# Side-chain replacements in a minibinder against RadB

The starting design is a 64-residue helical minibinder that lies across helices and a strand of RadB, an archaeal DNA repair and recombination protein.

Target: MEEKIPIGCSIDDILGGGVEPRIITQIYGPAGVGKTNICLQLLVNCIKLGKKAVLIDTEAGSSLDRLKQIAKESFEEVIKKTNIYEPLTFEEQNFIIENLKHVVNKDYGLIIVDCIVSLYRVEMEDEKAIKLNRMLSKQLARLSELARKHDLAVIITNQVYSPLEQAEVEPIGGSILKYWSKTILELKRINHLREAILKRHRSLPEELKAKFIITERGVEDARA

Starting design: MEADEPARRLKRRLPEAYERIREAVKAKAKGDPELERELMIEYSFKGLAKFGEERLQYLIEELQ

The predicted pose of the binder on its target:
Amino acid sequence: MEEKIPIGCSIDDILGGGVEPRIITQIYGPAGVGKTNICLQLLVNCIKLGKKAVLIDTEAGSSLDRLKQIAKESFEEVIKKTNIYEPLTFEEQNFIIENLKHVVNKDYGLIIVDCIVSLYRVEMEDEKAIKLNRMLSKQLARLSELARKHDLAVIITNQVYSPLEQAEVEPIGGSILKYWSKTILELKRINHLREAILKRHRSLPEELKAKFIITERGVEDARA
Amino acid sequence: MEADEPARRLKRRLPEAYERIREAVKAKAKGDPELERELMIEYSFKGLAKFGEERLQYLIEELQ
């Protein structure tokens, strides 16, 4: 299946209909801004399109309660058709990604890594930087290979930091994540709303924007 | 990372699930040691996913 997977709201419009197969899409933004909600909506919609999925969740396992809220009556089907892994260390994350070839096939439409940098950050030290950066780059290469081989979409989420306390934030992982990410979406807060901004896309202009809110059902358009 | 690592991790983390998968893999492989090894790696990694007992039953049935 080579179809895009929609989120189910107006963010799809700035993505050209949804997230694309065969590439890595990066979603970055501050904690609580909606990264996980978008991932879970994509997951539910992937299953509704008749595909299977992988979820690698480094965020301490609370995603399942949220997934139940978003999926509602589809929750049992989503759990049945999704391989969920919850690594606690960067080494475990590496092990999982190295072995995804044993799980994914043509029936899979989506791999989500939420969040690809949280364990990497925790384990980063000056003397380990070369090794960890090499491992991270290899993980992204493996994910890119799986996306192309099986015509599936890969979503990675990323945290941000504010260099020298500037107003602008930067995604963690620098050029490594930029190199592998063909689509990049920034999420930010604007008062009581949130905004998605297209920062990179192979065929669409940069800086397209969509506003959204987070509700009990997930991510929804800001318009009533 | 060694190819048998998924089986080692499943045995350590979920020893009861490991033994059930091992028995089903041996039955499926019917004495072919290369197939047994390949199936053990694949199904041990699948067995490490969350929702163990329901997923485990599904995996066992898949090996039938």

Binder Phe45 sits in a largely hydrophobic target patch formed by Tyr85, Phe95, Ile96, Asn99, Leu100 and Val103. The binder's first helix covers target Phe95, while binder Lys50 makes a backbone hydrogen bond with target Ile84 and a salt bridge with target Glu86.

All structures and outcomes here are computed predictions for the interface, not measurements. Replaced residues always belong to the binder, and the partners they touch belong to the target. The parent is the best design so far.

Round 1. Pro6Phe and Leu48Phe replace two residues resting on target Phe95. The binder is predicted to bind much less readily. Phe6 adds Asn99 and His102 as partners, while Phe48 leaves Phe95 for Glu92 and Ile96. The two rings may be too bulky to preserve the original fit.

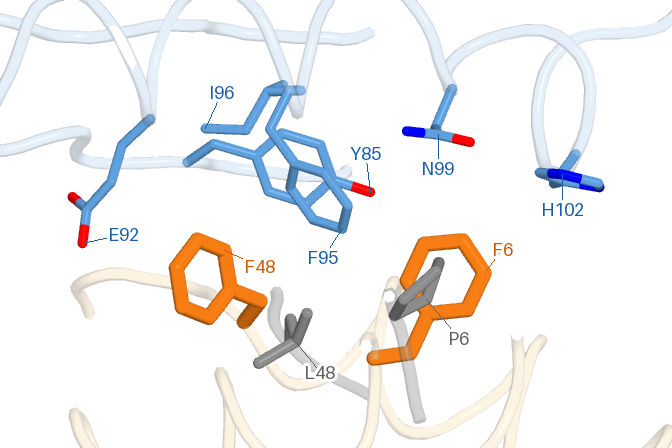
Pro6Phe and Leu48Phe, with old side chains gray and new ones orange, near target Glu92, Phe95, Ile96 and Asn99 in blue. Each close-up shows one of several predicted models, with close polar atoms joined by dashes; only those that persist from model to model count as bonds in the text.

Round 2. Arg9Ile changes a neighbour of target Phe95, and Tyr58Leu a residue with no stable partner. The modelled interaction loses strength against the parent. Ile9 keeps Phe95 and Leu58 reaches Lys80, so the contacts do not explain the loss.

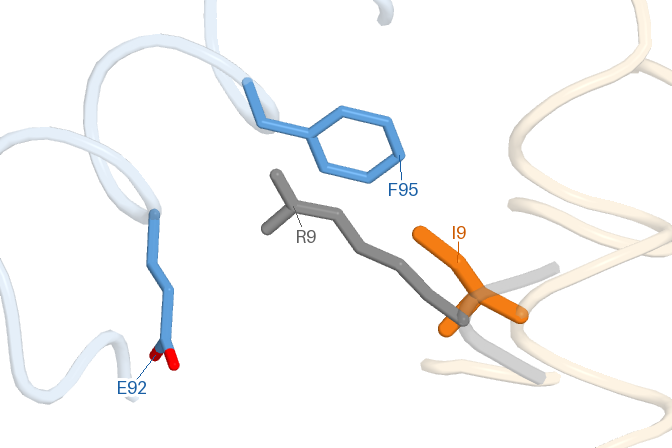
Arg9Ile beside target Glu92 and Phe95.

Round 3. Arg9His alters the same Phe95 contact, and Lys50Met replaces the lysine touching target Leu64, Ile84 and Glu86. Predicted binding is much lower. His9 stays on Phe95 and Met50 keeps the backbone bond, but the salt bridge disappears, as do binder Arg55's hydrogen bonds. Losing the charge beside Glu86 probably contributes.

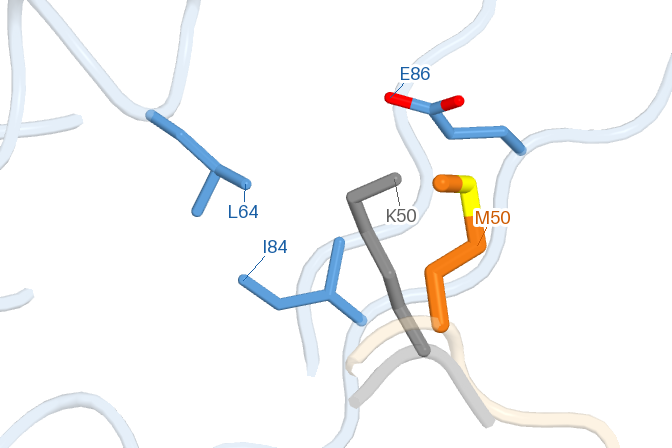
Lys50Met with target Leu64, Ile84 and Glu86.

Round 4. Glu5Phe and Pro6His change contacts with target Phe95, Lys46Ile one with Val103, and Ala49Gly those with Asn83 and Tyr85. The variant is expected to be a much weaker binder than the parent. His6 hydrogen-bonds to Asn99, but Gly49 only grazes the strand, and binder Arg9, Phe45 and Leu48 all lose Phe95. Disturbed packing around that ring is a plausible cause.

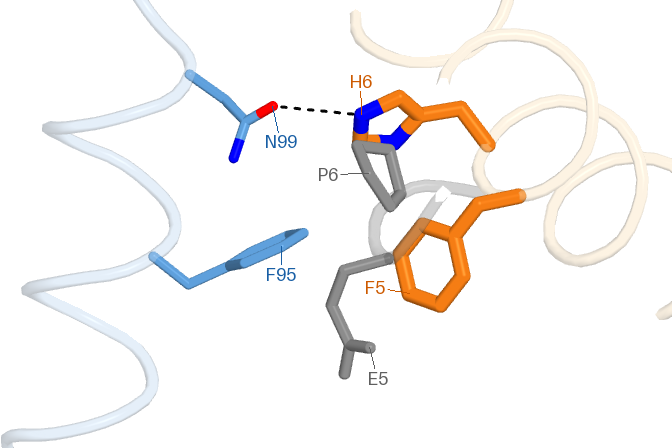
Pro6His and Glu5Phe near target Phe95 and Asn99.

Round 5. Glu2Ser, Ile41Ala, Phe45Leu and Arg55Lys come together. Glu2 has no stable partner, Ile41 touches target His102, Phe45 fills the central patch, and Arg55 bonds to the backbone of Ile79 and Thr82. The computed verdict is beneficial, and this variant becomes the parent. Leu45 keeps all the patch contacts except Ile96, Ala41 and Lys55 retain their partners, and Ser2 brushes Asn99. Binder Glu42 now meets His102. Slimmer side chains that still span the patch may let the helix settle better, although no replacement is isolated.

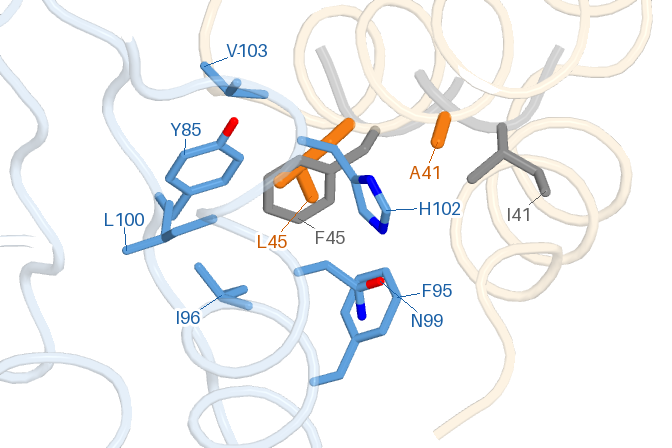
Phe45Leu and Ile41Ala against target Tyr85, Phe95, Leu100, His102 and Val103.

Round 6. Ala3Ile enlarges a residue that skims target His102, and Ala49Ser adds a hydroxyl beside Tyr85. The binder is predicted to bind more readily, and both replacements are carried forward. Ile3 rests against His102, and Ser49 touches both Asn83 and Tyr85. Fuller packing at either site could account for the gain.

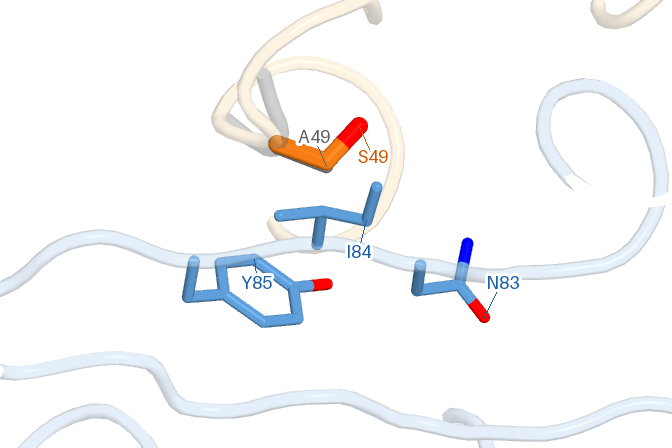
Ala49Ser beside target Asn83, Ile84 and Tyr85.

Round 7. Leu45Tyr changes the central patch residue, and Lys50Arg the partner of target Ile84 and Glu86. The modelled interaction loses much of the parent's strength. Tyr45 adds a hydrogen bond to the Ile96 backbone, while Arg50 keeps the salt bridge and backbone bond but shifts its packing from Ile84 to Leu64. Extra bulk or a buried hydroxyl may cost more than the new bond returns.

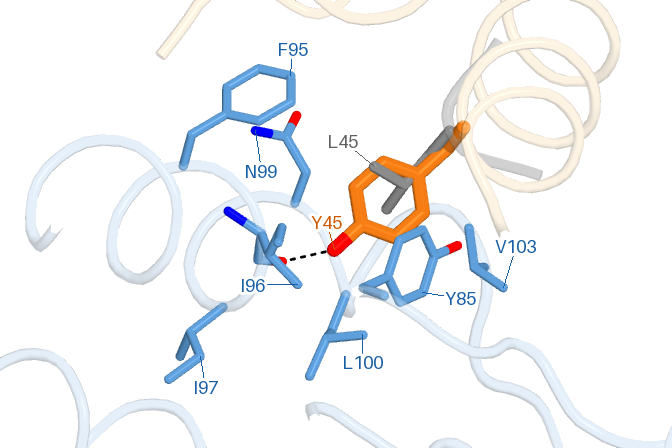
Leu45Tyr among target Tyr85, Phe95, Ile96 and Leu100.

Round 8. Met1Leu, Pro6Ala and Leu48Tyr alter residues around target Phe95, and Phe51Val removes a ring lying on Leu64, Ile79 and Ile84. Predicted binding is far lower. Tyr48 hydrogen-bonds to Glu92, but Ala6 hardly reaches Phe95 and Val51 retains only Ile79. The lost hydrophobic cover probably contributes.

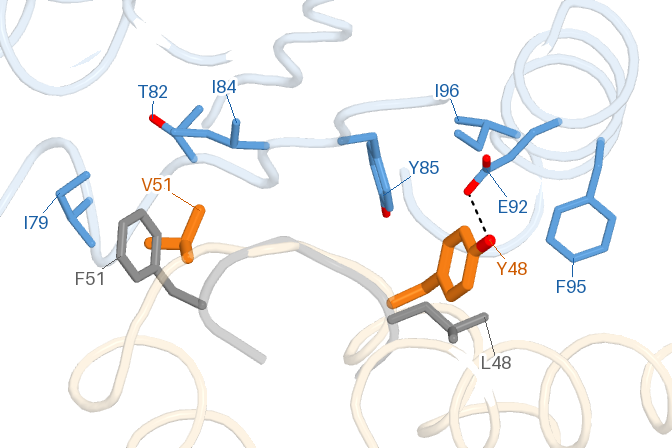
Leu48Tyr and Phe51Val with target Ile79, Ile84, Glu92 and Phe95.

Round 9. Ile3Ala and Ser49Ala restore the alanines near target His102 and Tyr85, Leu45Val shortens the central residue, and Lys50Phe replaces the partner of Glu86. The variant is expected to be a far weaker binder. Ala49 keeps its partners, but Ala3 and Phe50 make no lasting contact, and Val45 loses Phe95, Asn99 and Leu100. Weakening both the patch and the strand attachment likely explains the drop.

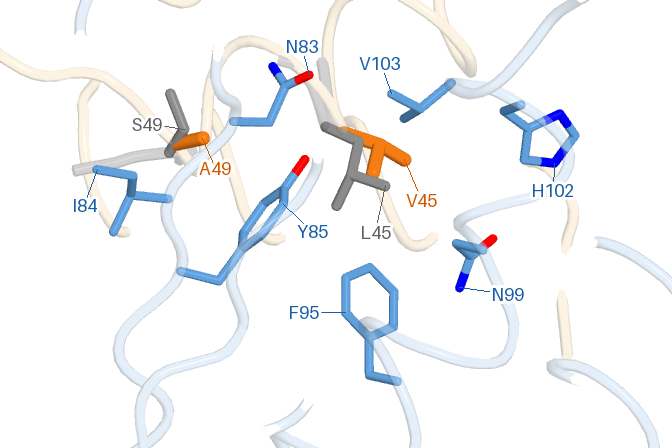
Leu45Val and Ser49Ala near target Asn83, Tyr85, His102 and Val103.

Round 10. Arg9Pro replaces a residue that in this parent touches target Phe95 and forms a salt bridge with Glu91, while Leu45Val again changes the central residue. The computed verdict is strongly detrimental. The binder shifts, the bridge is lost, Val45 misses Leu100, and several N-terminal contacts vanish. Proline may distort the first helix, and valine may be too short.

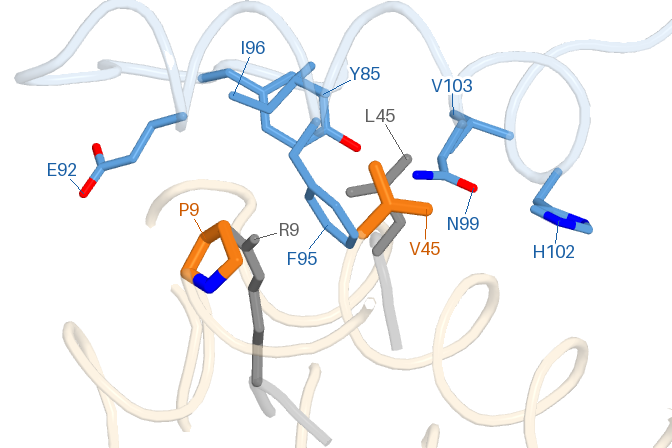
Leu45Val and Arg9Pro with target Tyr85, Phe95, Ile96 and Val103.

Round 11. Arg9Ala and Lys50Tyr replace the partners of target Glu91 and Glu86, Ala41Ile changes a His102 contact, and Leu45Ile reshapes the central residue. The binder is predicted to bind much less readily. Ile41 keeps His102, but both salt bridges go, Tyr50 loses the backbone bond, and Ile45 misses Leu100. Any of these losses could contribute.

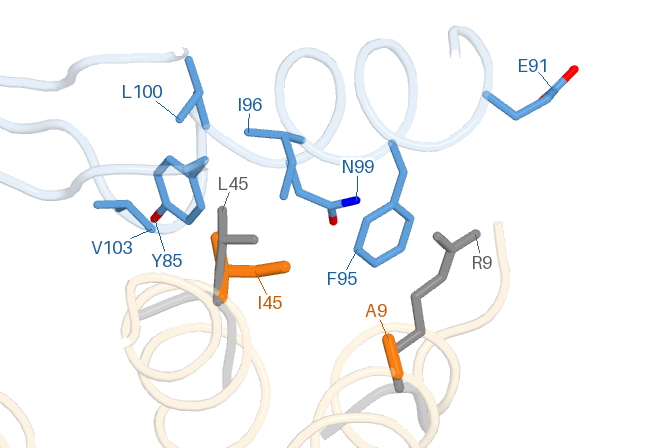
Leu45Ile and Arg9Ala near target Tyr85, Glu91, Phe95 and Leu100.

Round 12. Lys50His and Phe51Trp change the loop that meets target Leu64, Ile79, Ile84 and Glu86. The modelled interaction weakens sharply against the parent. Trp51 keeps the old ring's partners, whereas His50 touches Glu86 with neither the salt bridge nor the backbone bond to Ile84. This suggests a loosened hold on the strand, though the larger ring may also matter.

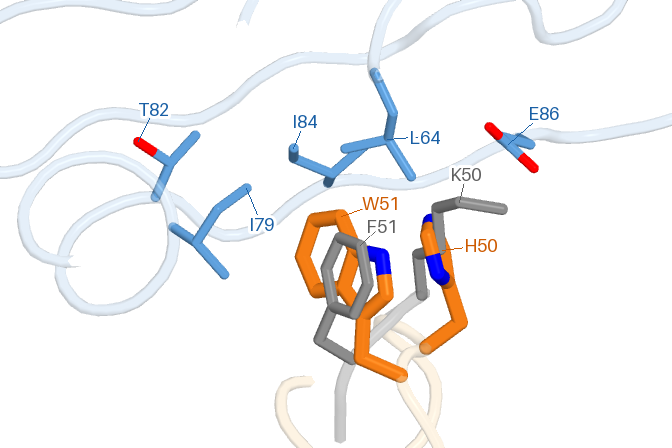
Lys50His and Phe51Trp against target Leu64, Ile79, Ile84 and Glu86.

Round 13. Arg9Tyr changes the contact with target Glu91 and Phe95, and Tyr58Glu replaces a ring now lying on Lys80. Predicted binding is lower. Tyr9 keeps Phe95 but trades the salt bridge for a hydrogen bond to Glu92, and Glu58 only brushes Lys80. The new bond apparently does not repay the lost charge pairing and packing.

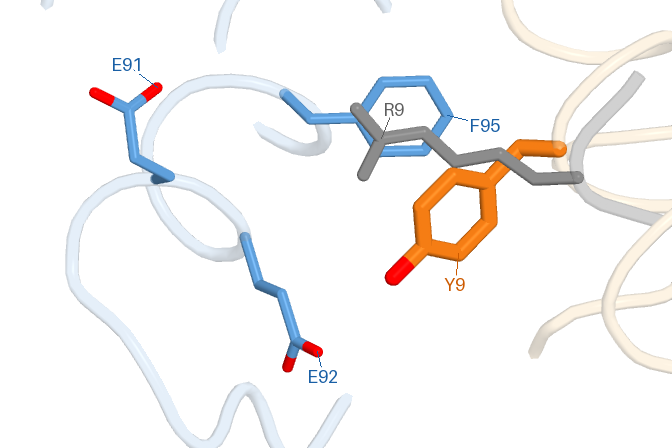
Arg9Tyr beside target Glu91, Glu92 and Phe95.

Round 14. Arg9Val replaces the partner of target Glu91, and Lys55Ser shortens a residue bonded to the backbone of Ile79, Lys80 and Thr82. The variant is expected to be a weaker binder than the parent. Val9 keeps only Phe95, and Ser55 has no lasting contact. Both positions seem to benefit from long, positively charged side chains.

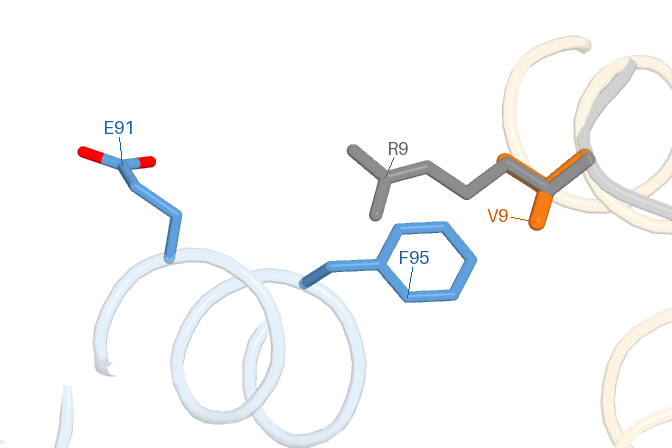
Arg9Val beside target Glu91 and Phe95.

Round 15. Ile3Leu and Ala41Leu alter contacts with target His102, Leu45Phe restores the central ring, and Tyr58His changes the Lys80 contact. The computed verdict is heavily detrimental. Phe45 regains Ile96, but binder Leu3 and Glu42 lose His102, and His58 scarcely meets Lys80. Bulk at positions 41 and 45 may displace neighbouring contacts, consistent with round 5.

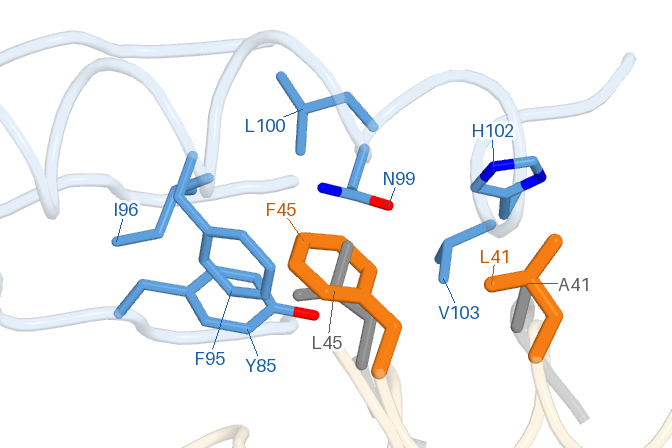
Leu45Phe and Ala41Leu against target Tyr85, Phe95, Ile96 and His102.

Round 16. Leu48Phe changes a contact with target Phe95, and Phe51Leu those with Leu64, Ile79 and Ile84. The binder is predicted to bind far less readily. Both residues keep their partners and Phe48 adds Tyr85, but binder Ser49 loses Tyr85 and binder Glu54 approaches target Glu76. Crowding and charge repulsion are possible causes, though the contacts explain so large a drop poorly.

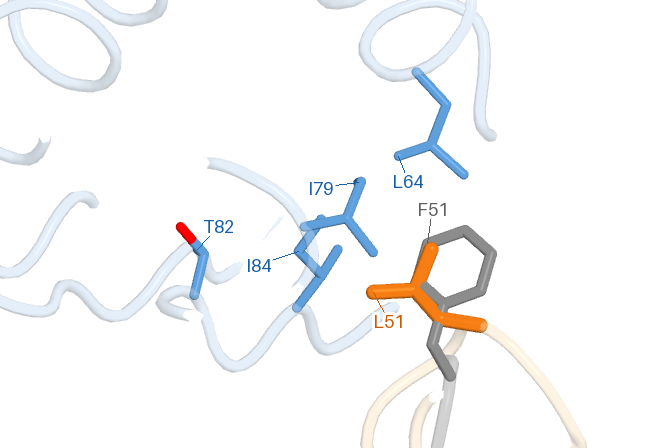
Phe51Leu among target Leu64, Ile79 and Ile84.

Round 17. Pro6Gln, Glu42Pro, Leu45Lys and Tyr58Phe come together. Pro6 touches target Phe95 and Asn99, Glu42 meets His102 and Val103, Leu45 fills the patch, and Tyr58 lies on Lys80. The modelled interaction is far weaker than the parent's. The variant cannot be placed reliably, so its contacts are unknown. A charge in the hydrophobic patch and a proline within a helix are both plausible causes.

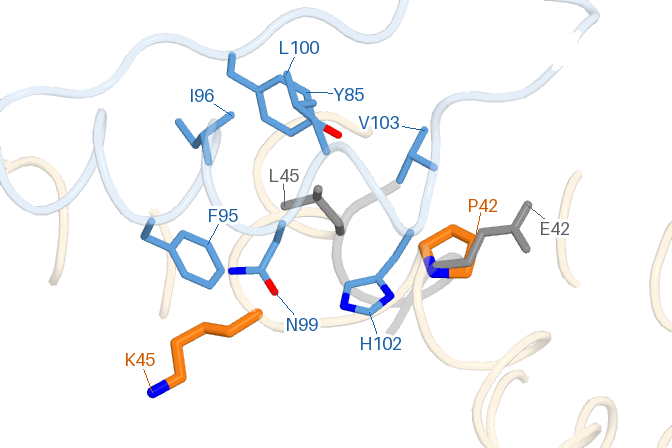
Leu45Lys and Glu42Pro, laid onto the parent's pose, near target Tyr85, Phe95, Leu100, His102 and Val103.

The best design overall comes from round 6 and carries Glu2Ser, Ala3Ile, Ile41Ala, Phe45Leu, Ala49Ser and Arg55Lys. It is predicted to bind far better than the starting design, with a confidently modelled interface.

Final design: MSIDEPARRLKRRLPEAYERIREAVKAKAKGDPELERELMAEYSLKGLSKFGEEKLQYLIEELQ

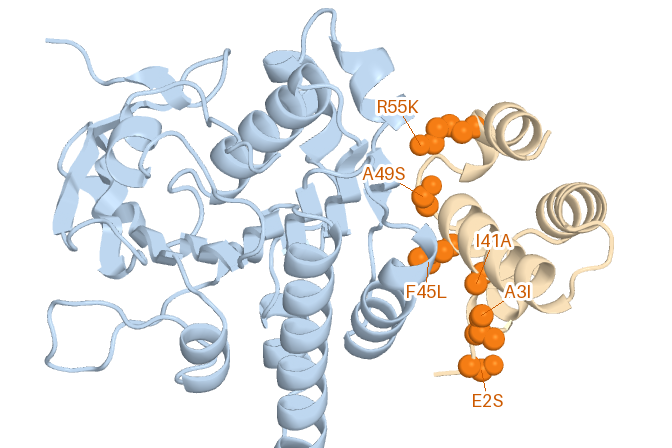
The final complex, with the target pale blue, the binder pale orange and side chains that differ from the start as orange spheres.

Because every round combines replacements, the preferences at single positions are inferences. At the centre, the predictions favor leucine at binder position 45, which reaches target Leu100 without aromatic bulk, alongside a small residue at 41. Around it they favor binder Pro6 and Leu48 on target Phe95, Ile3 on target His102, Ser49 beside target Tyr85, and Phe51 across target Leu64, Ile79 and Ile84.

The favored polar contacts come from long, positive binder side chains: Lys50 pairs with target Glu86 while its backbone bonds to the strand, Arg9 pairs with target Glu91, and Lys55 reaches the target backbone around Lys80. The predictions disfavor variants that give up these contacts, put β-branched, aromatic or charged residues at 45, add rings at 6 or 48, resize Phe51, or introduce proline into the interface helices.